Designing an antibody Fv against the spore protein Tlp

The target is the small, acid-soluble spore protein Tlp from Bacillales: MAEQHFPKSNNKSNSAASVQSMIENTEKNIREAEISMEFASGEELENLQEKNQRRNKELYVKKKEMQDKVEAEERKNQF

The starting Fv, whose residues are numbered sequentially along each chain and tagged HC (heavy) or LC (light) to distinguish them from the target's, is: VH: EVTLKESGPALVKPTQTLTLTCTFSGFLLSKSSGSHGWIRQPPGKALEWLANIFYDDDKYYNPSLKNRLTISKDTSKNQVVLTMTNMDPVDTATYYCARARANNFVVWGQGTMVTVSS VL: DIQMTQSPSSLSASVGDRVTITCLASEDIGNYLAWYQQKPGKAPKLLIYAAGNLQSGVPSRFSGSGSGTDYTLTISSLQPEDFATYYCQQDLGETLTFGGGTKVEIK

The predicted pose of the binder on its target:
């Protein structure tokens, strides 16, 4: 049974800013690992690759969450 | 060449704790780069994911069962271990261990049938 | 929780038929989807990963397609050895979910 995701109560820009910060931190960690991969081999390289695969999934989820917040904000601004 | 074998009791009484081990051959768990998981299948029913453990010891559990499950590695015995508490007849199933790459289960054990009955 | 709904639950087809099995996710899973084959009495076997990539050693008559929430497994020319139950599985979230399965019977 998968982890359940409930719609979040949207409390304005603070939620969006927090998600954006998480996105930026994850992107930074991916780039740092990619740099480390250039100097890694064998098991260390495979571990970095596996960790970045997890980060890419987290990033996809967070970017979807951000898109949902942007769309909700646009709908509120329509008359 | 990489093979996995589940072992544990075939019969468990209600309320008892089930302990299953997954033993790896052709591969050292201490040098593993992926993850390992447990999946069960009640007779005639669908597959149900239970838990995964990653090379860096991160663990993830099926949320409906999280309070009953513990997954761990014993690298000295080249084993992954699953513990499930408070067994009930509805937990009767074939239990599989599997090795995953990016959460795709690429190698499976043959499965072990666990019957929960008085 | 990402729910996976598979259809049909079962089907019967002749050797040589084109077979299509669908899997619907409760939210966009970004092609983080795998397909497994399970023959009676055996462990499942990975067929397709990342929605459309064929696992090594899997016959080319199997293919996967789809995006977003809608995914499809196709067997282009059904063979007798394809009698099995097929499962989709999302692997986007921290927790994993299998579909309910599709049993394929050969006439």
């Amino acid at each position: 049974m998968a982890e359940q995701h409930f719609p979040k109560s949207n409390n304005k820009s603070n939620s969006a800013a927090s998600v954006q910060s998480m996105i930026e931190n994850t992107e930074k960690n991916i780039r740092e690992a990619e740099i480390s991969m250039e100097f890694a081999s064998g098991e260390e390289l495979e571990n970095l690759q596996e960790k970045n695969q997890r980060r890419n999934k987290e990033l996809y989820v967070k970017k979807k969450e951000m898109q949902d917040k942007v769309e909700a904000e646009e709908r509120k601004n329509q008359f | 060449e990489v093979t996995l074998k589940e072992s544990g009791p075939a019969l468990v009484k209600p309320t008892q704790t089930l302990t299953l081990t997954c033993t790896f051959s052709g591969f050292l768990l201490s040098k593993s780069s992926g993850s390992h998981g447990w999946i069960r299948q009640p007779p005639g029913k669908a597959l149900e994911w239970l838990a995964n453990i990653f090379y860096d010891d991160d663990k993830y559990y099926n949320p409906s069962l999280k309070n009953r499950l513990t997954i761990s590695k014993d690298t000295s015995k080249n084993q992954v271990v699953l513990t499930m508490t408070n067994m009930d007849p509805v937990d009767t199933a074939t239990y599989y261990c599997a090795r995953a790459r990016a959460n795709n289960f690429v190698v499976w054990g043959q499965g072990t049938m666990v019957t929960v009955s008085s | 929780d990402i729910q996976m709904t598979q259809s049909p639950s079962s089907l019967s087809a002749s050797v040589g038929d084109r077979v299509t099995i669908t899997c619907l996710a409760s939210e966009d899973i970004g092609n983080y989807l795998a397909w497994y084959q399970q023959k009676p009495g055996k462990a499942p076997k990975l067929l397709i990963y990342a929605a459309g990539n064929l696992q090594s050693g899997v016959p080319s008559r199997f293919s996967g397609s789809g995006s977003g929430t809608d995914y499809t497994l196709t067997i282009s020319s059904l063979q007798p050895e394809d009698f099995a139950t097929y499962y989709c599985q999302q692997d986007l979230g921290e927790t994993l979910t299998f579909g309910g399965g599709t049993k394929v019977e050969i006439k």

No experimental data stand behind these structures or binding outcomes; all are computed predictions.

For LC Y32D, predicted binding is far lower than for the starting Fv, our first reference. LC Y32 lies against target K57 and Y60, whereas the aspartate design has no reliable pose. A negative charge near K57 apparently cannot replace the ring's broad surface.

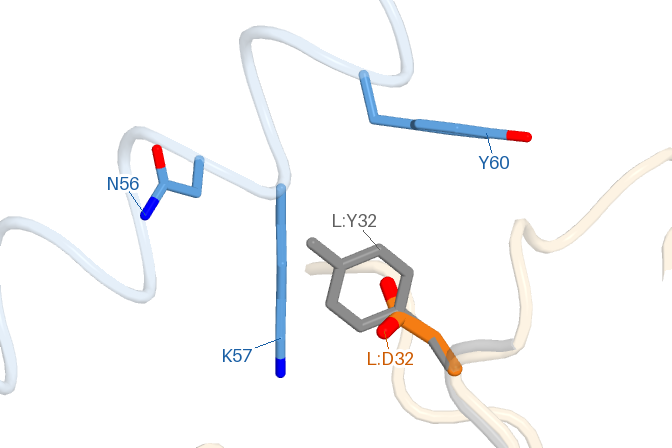
LC Y32D is overlaid on the reference pose near N56, K57 and Y60, with the old side chain gray, the new one orange and target residues blue. These views use one predicted model apiece and draw its polar contacts as dashes; the discussion ignores those that don't recur across predictions.

With LC I29L, the binder's modelled hold on the target loosens. LC I29 only grazes Y60, and the leucine design cannot be placed with confidence, so the contacts do not explain the loss.

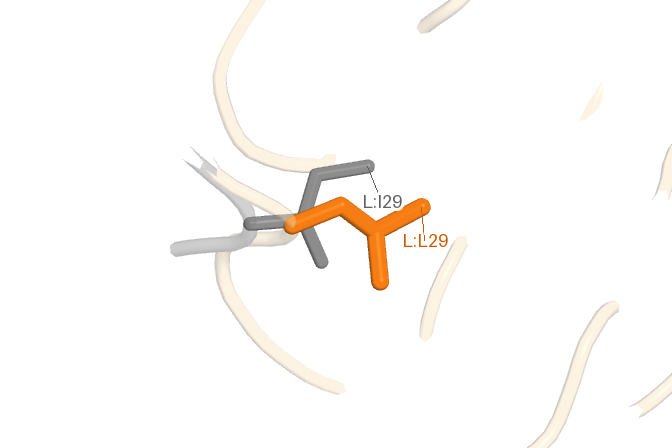
LC I29L is shown, with no target residue close enough to draw.

Once HC Y55F is made, binding is expected to increase. Removing the hydroxyl costs a hydrogen bond to the N47 backbone, but the pose shifts and the ring now rests on K51 as well as N47 and E50. Packing seems to matter more here than that bond. This design becomes the reference.

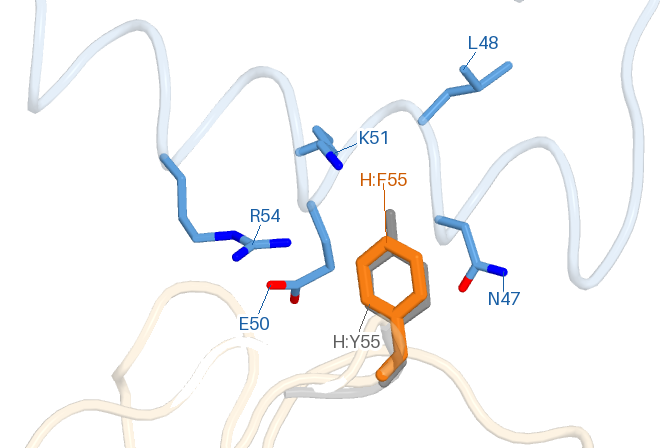
HC Y55F is shown with N47, E50, K51 and R54.

All told, the design with HC F55V, R101K and N103A plus LC D91W is predicted to bind more weakly. The pose shifts, HC V55 loses the ring's contacts, and HC K101 pairs with E46 instead of E50. LC W91 touches K57 but cannot form a salt bridge. New packing, including HC A103 on Q53, apparently fails to compensate.

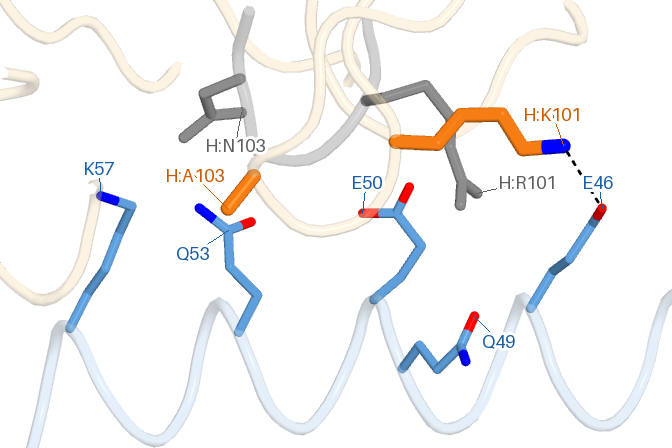
HC R101K and N103A are shown with E46, E50, Q53 and K57.

In silico, HC G34A, F54W, D58N and R101S should lower affinity sharply. No dependable pose emerges. In the reference, HC D58 pairs with R54 and HC R101 with E50, so removing both charges is a plausible cause, though the edits cannot be separated.

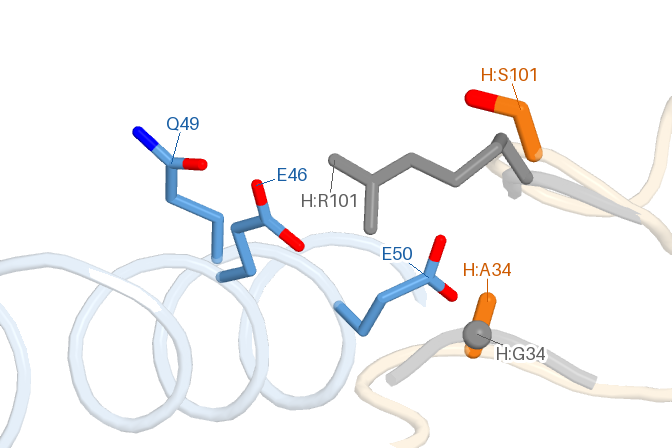
HC R101S and G34A are overlaid on the reference pose near E46, Q49 and E50.

Predicted binding after HC K31R and D58W plus LC D28L and L92F is far worse than that of the reference. The new pose is uncertain, but much is at stake: HC D58 pairs with R54, LC D28 hydrogen-bonds to Y60 and K64, and LC L92 fits against K57, Y60 and V61.

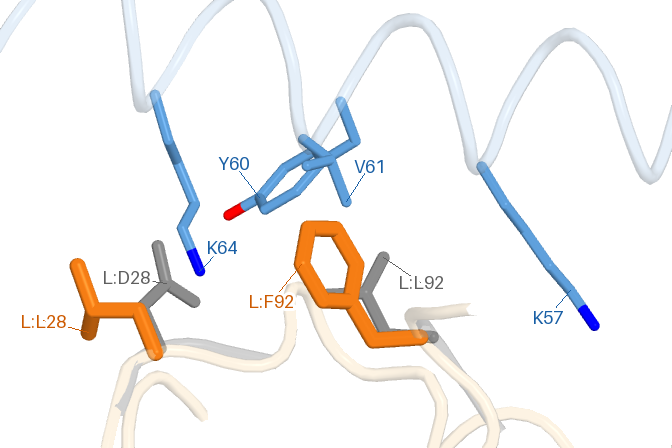
LC L92F and D28L are overlaid on the reference pose near K57, Y60, V61 and K64.

For HC A102L, computed binding is about steady. The larger CDR-H3 side chain reaches Q49 and E50 in addition to Q53, but its backbone bond to K57 disappears, as does LC Y32's packing with Y60. Gains and losses seem to cancel, and the reference stands.

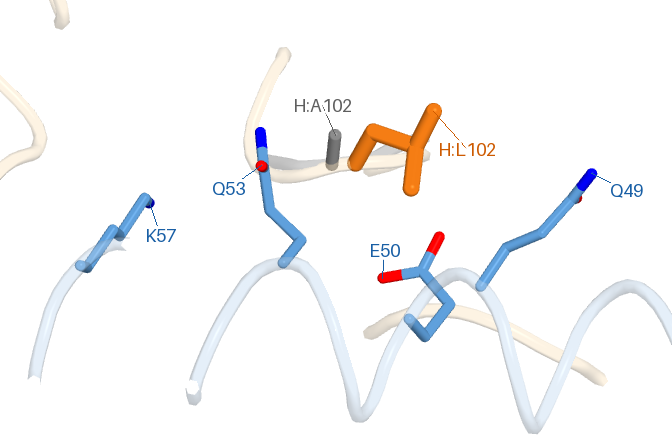
HC A102L is shown with Q49, E50, Q53 and K57.

With HC S30D and D58P plus LC I29L and G30Y, the predicted hold loosens greatly. There is no trustworthy pose to inspect. Proline removes an acidic partner of R54 and may distort CDR-H2, while LC I29L is already unfavorable alone.

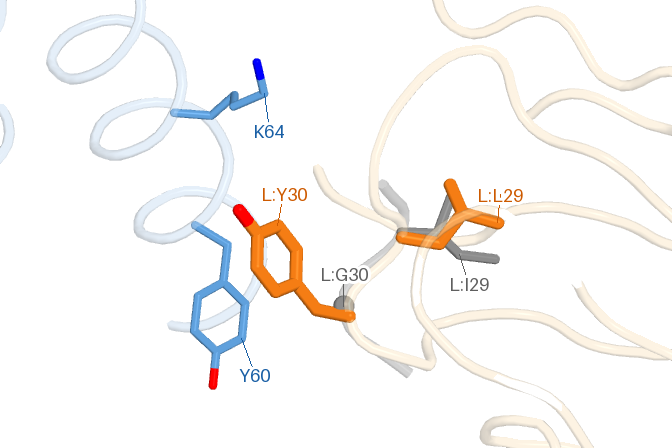
LC G30Y and I29L are shown with Y60 and K64.

Once HC F54Y and A102L are combined with LC Y32F and D91Y, binding is expected to increase. HC Y54 stays against R54, HC L102 covers Q49, E50 and Q53, and LC F32 adds N56 to its contacts with K57 and Y60. LC Y91 gives up the salt bridge to K57 but keeps the backbone bond. Since HC A102L alone is neutral, the gain presumably needs at least one of its companions. All four edits enter the reference.

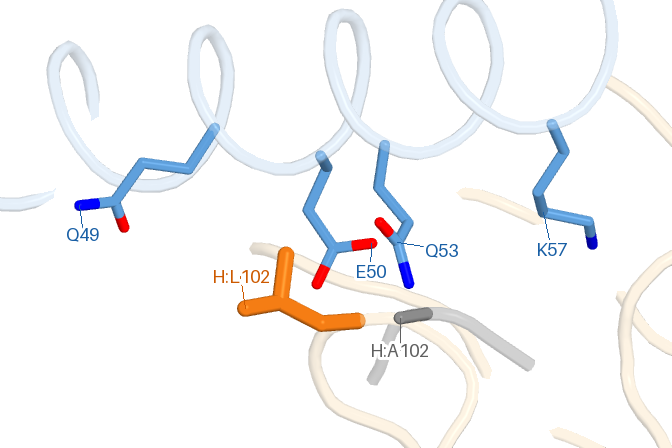
HC A102L is shown with Q49, E50, Q53 and K57.

All told, the design with HC G34H, F55L and N103E plus LC F32Q should bind far more weakly. HC L55 makes no lasting contact, and LC Q32 trades packing on N56, K57 and Y60 for a hydrogen bond to Q53. Losing both rings probably outweighs the new polar contacts.

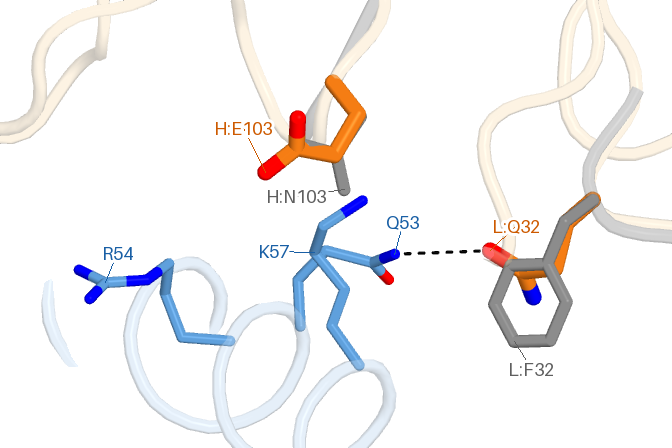
LC F32Q and HC N103E are shown near Q53, R54 and K57, with the reference overlaid on the new pose.

In silico, HC K59I, R101K and N103D with LC N53T should raise affinity. HC D103 gains a salt bridge to K57, the lysine that lost its acidic partner with LC D91Y. That may outweigh the aspartate's closeness to the like-charged E50, and the loss of HC R101's salt bridge to E50. HC S33 also gains hydrogen bonds to N47, while HC I59 and LC T53 make no stable target contact. No edit can be credited alone, and all four join the reference.

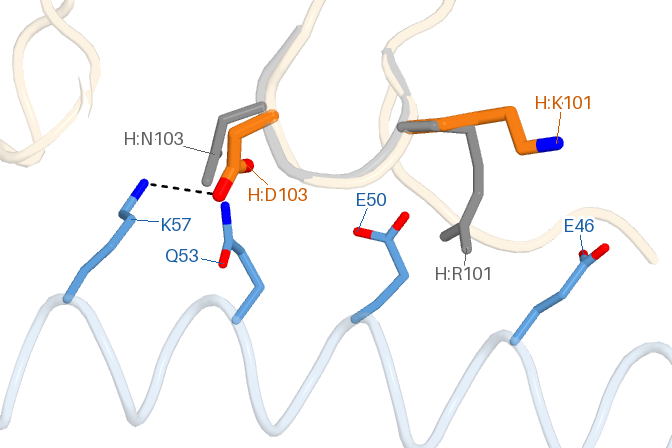
HC R101K and N103D are shown near E46, E50, Q53 and K57, with the previous reference overlaid on the new pose.

Modelled binding after HC Y54E, F55Y and D56Y plus LC G30R is far worse than that of the reference. The complex cannot be placed reliably. Likely contributors lie in CDR-H2, where R54 loses both a neighboring ring and its salt bridge to HC D56, and the less favored tyrosine returns at HC 55.

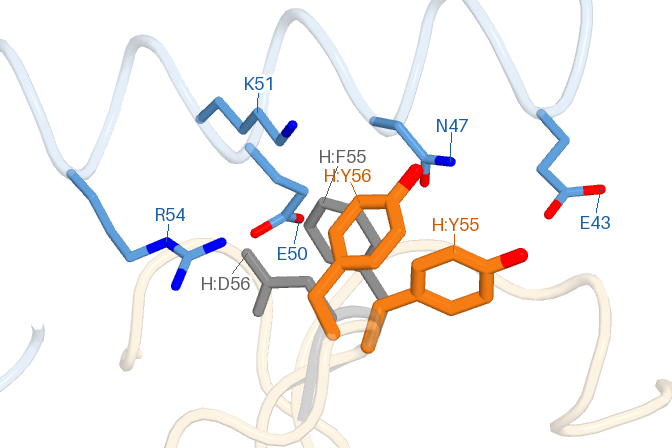
HC D56Y and F55Y are overlaid on the reference pose near N47, E50, K51 and R54.

For HC S30T, A100V and L102N with LC L92T, predicted binding is much lower. HC N102 no longer packs against Q49 or E50, LC T92 merely brushes K57 and V61, and HC S33 loses its bonds to N47. Both leucines probably supply useful nonpolar surface, since even charged target side chains have carbon stems to pack against.

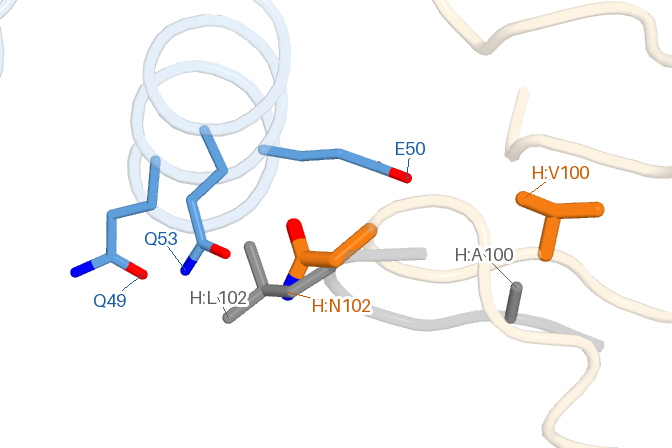
HC L102N and A100V are shown with Q49, E50 and Q53.

With HC S33P, Y54H and F55Y plus LC E94D, the computed hold loosens. HC P33 touches E46 and N47 but lacks serine's hydrogen bonds, HC H54 scarcely reaches R54, and HC Y55 again exchanges K51 packing for a bond to N47. Any of these may contribute, whereas LC D94 keeps the contact with K8.

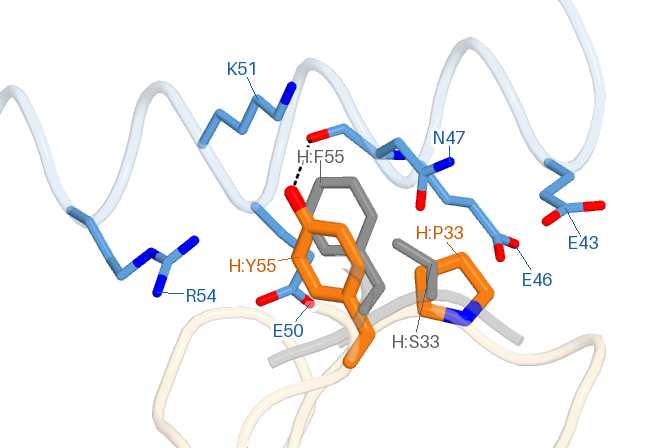
HC F55Y and S33P are shown with E46, N47, E50 and K51.

Once HC L102S joins LC F32Y, Y91K and T95S, binding is expected to decrease. HC S102 adds a hydrogen bond to E50 but surrenders packing on Q49 and E50, and LC Y32 lacks the N56 contact. LC K91 keeps the backbone bond to K57. Reduced packing is again a reasonable explanation.

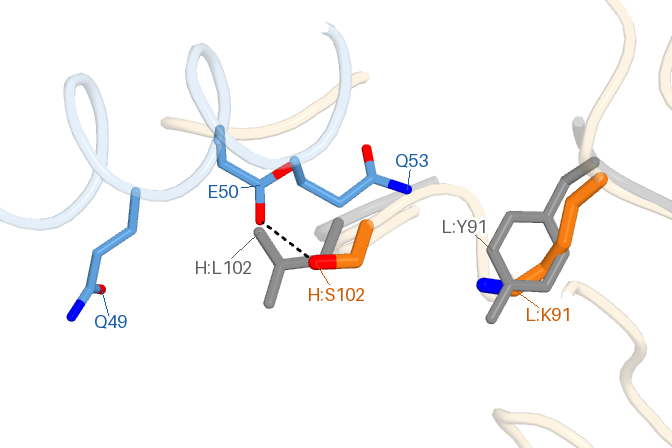
HC L102S and LC Y91K are shown with Q49, E50 and Q53.

All told, the design with HC Y54W, F55N and D58H plus LC E27Q is predicted to bind more weakly. HC W54 still lies against R54, but HC N55 only skims N47. The salt bridges from HC D58 to R54 and from LC E27 to K64 also vanish, which probably adds to the cost.

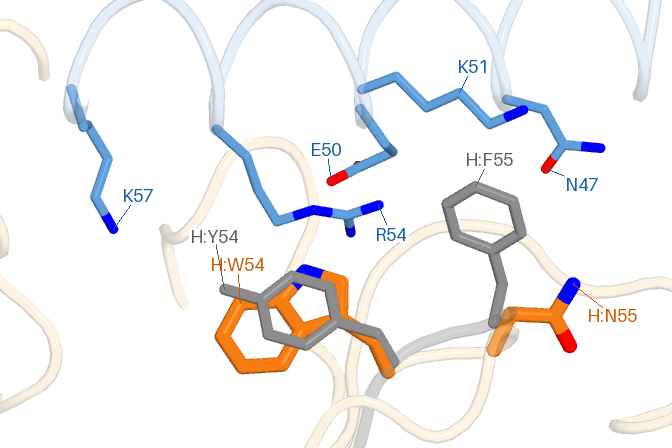
HC F55N and Y54W are shown with N47, E50, K51 and R54.

In silico, HC F55Y, K101R and L102S with LC G93S should lower affinity. HC Y55 lets go of K51, and HC S102 loses the packing on Q49 and E50, echoing earlier losses. The restored HC R101 does not recover its salt bridge to E50.

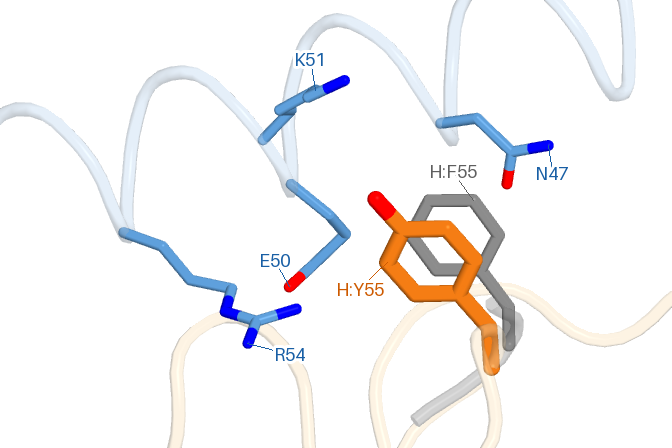
HC F55Y is shown with N47, E50, K51 and R54.

Predicted binding after LC E94D is roughly on par with that of the reference, which is retained. Either acid rests against K8 in a target loop, so the difference in length seems unimportant.

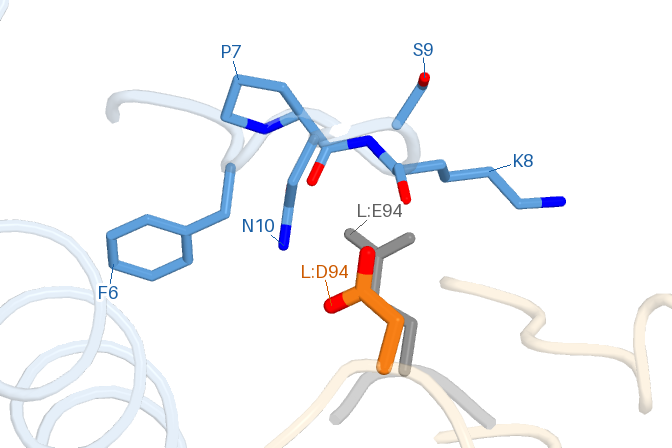
LC E94D is shown with F6, P7, K8, S9 and N10.

The best design overall carries HC F54Y, Y55F, K59I, R101K, A102L and N103D with LC Y32F, N53T and D91Y. It is predicted to bind far better than the starting Fv, and its interface is modelled with moderate confidence.

Its sequence is: VH: EVTLKESGPALVKPTQTLTLTCTFSGFLLSKSSGSHGWIRQPPGKALEWLANIYFDDDIYYNPSLKNRLTISKDTSKNQVVLTMTNMDPVDTATYYCARAKLDNFVVWGQGTMVTVSS VL: DIQMTQSPSSLSASVGDRVTITCLASEDIGNFLAWYQQKPGKAPKLLIYAAGTLQSGVPSRFSGSGSGTDYTLTISSLQPEDFATYYCQQYLGETLTFGGGTKVEIK

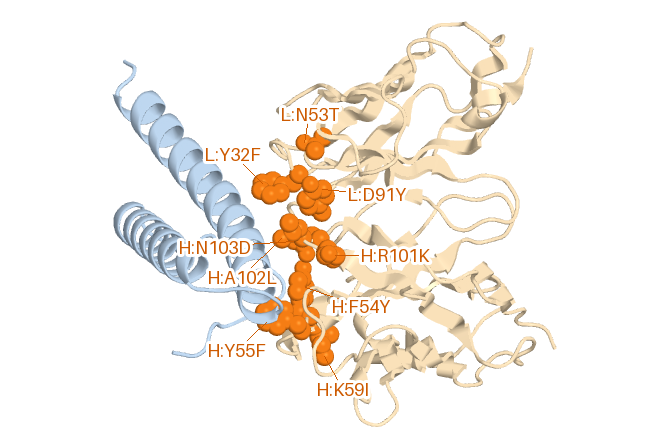
The final complex shows the target in pale blue and the binder in pale orange, with side chains that differ from the start as orange spheres.

The predictions favor a binder that lays aromatic and aliphatic side chains along the target's helical surface from E46 to K64. They prefer phenylalanine at HC 55 against N47, E50 and K51, and an aromatic ring at LC 32 against K57 and Y60; single edits support both choices. Combined edits suggest leucine at HC 102 and LC 92, a ring such as tyrosine at HC 54, and a hydrogen-bonding serine at HC 33.

Around that packing, the favored design meets basic target residues with acids: HC D56 and HC D58 pair with R54, HC D103 with K57, and LC E27 with K64, while LC D28 hydrogen-bonds to Y60. The predictions argue against LC I29L, against restoring the hydroxyl at HC 55, and against exchanging the interface rings or leucines for small or polar residues. Removing the acids facing R54 also looks costly, although it is tested only alongside other edits.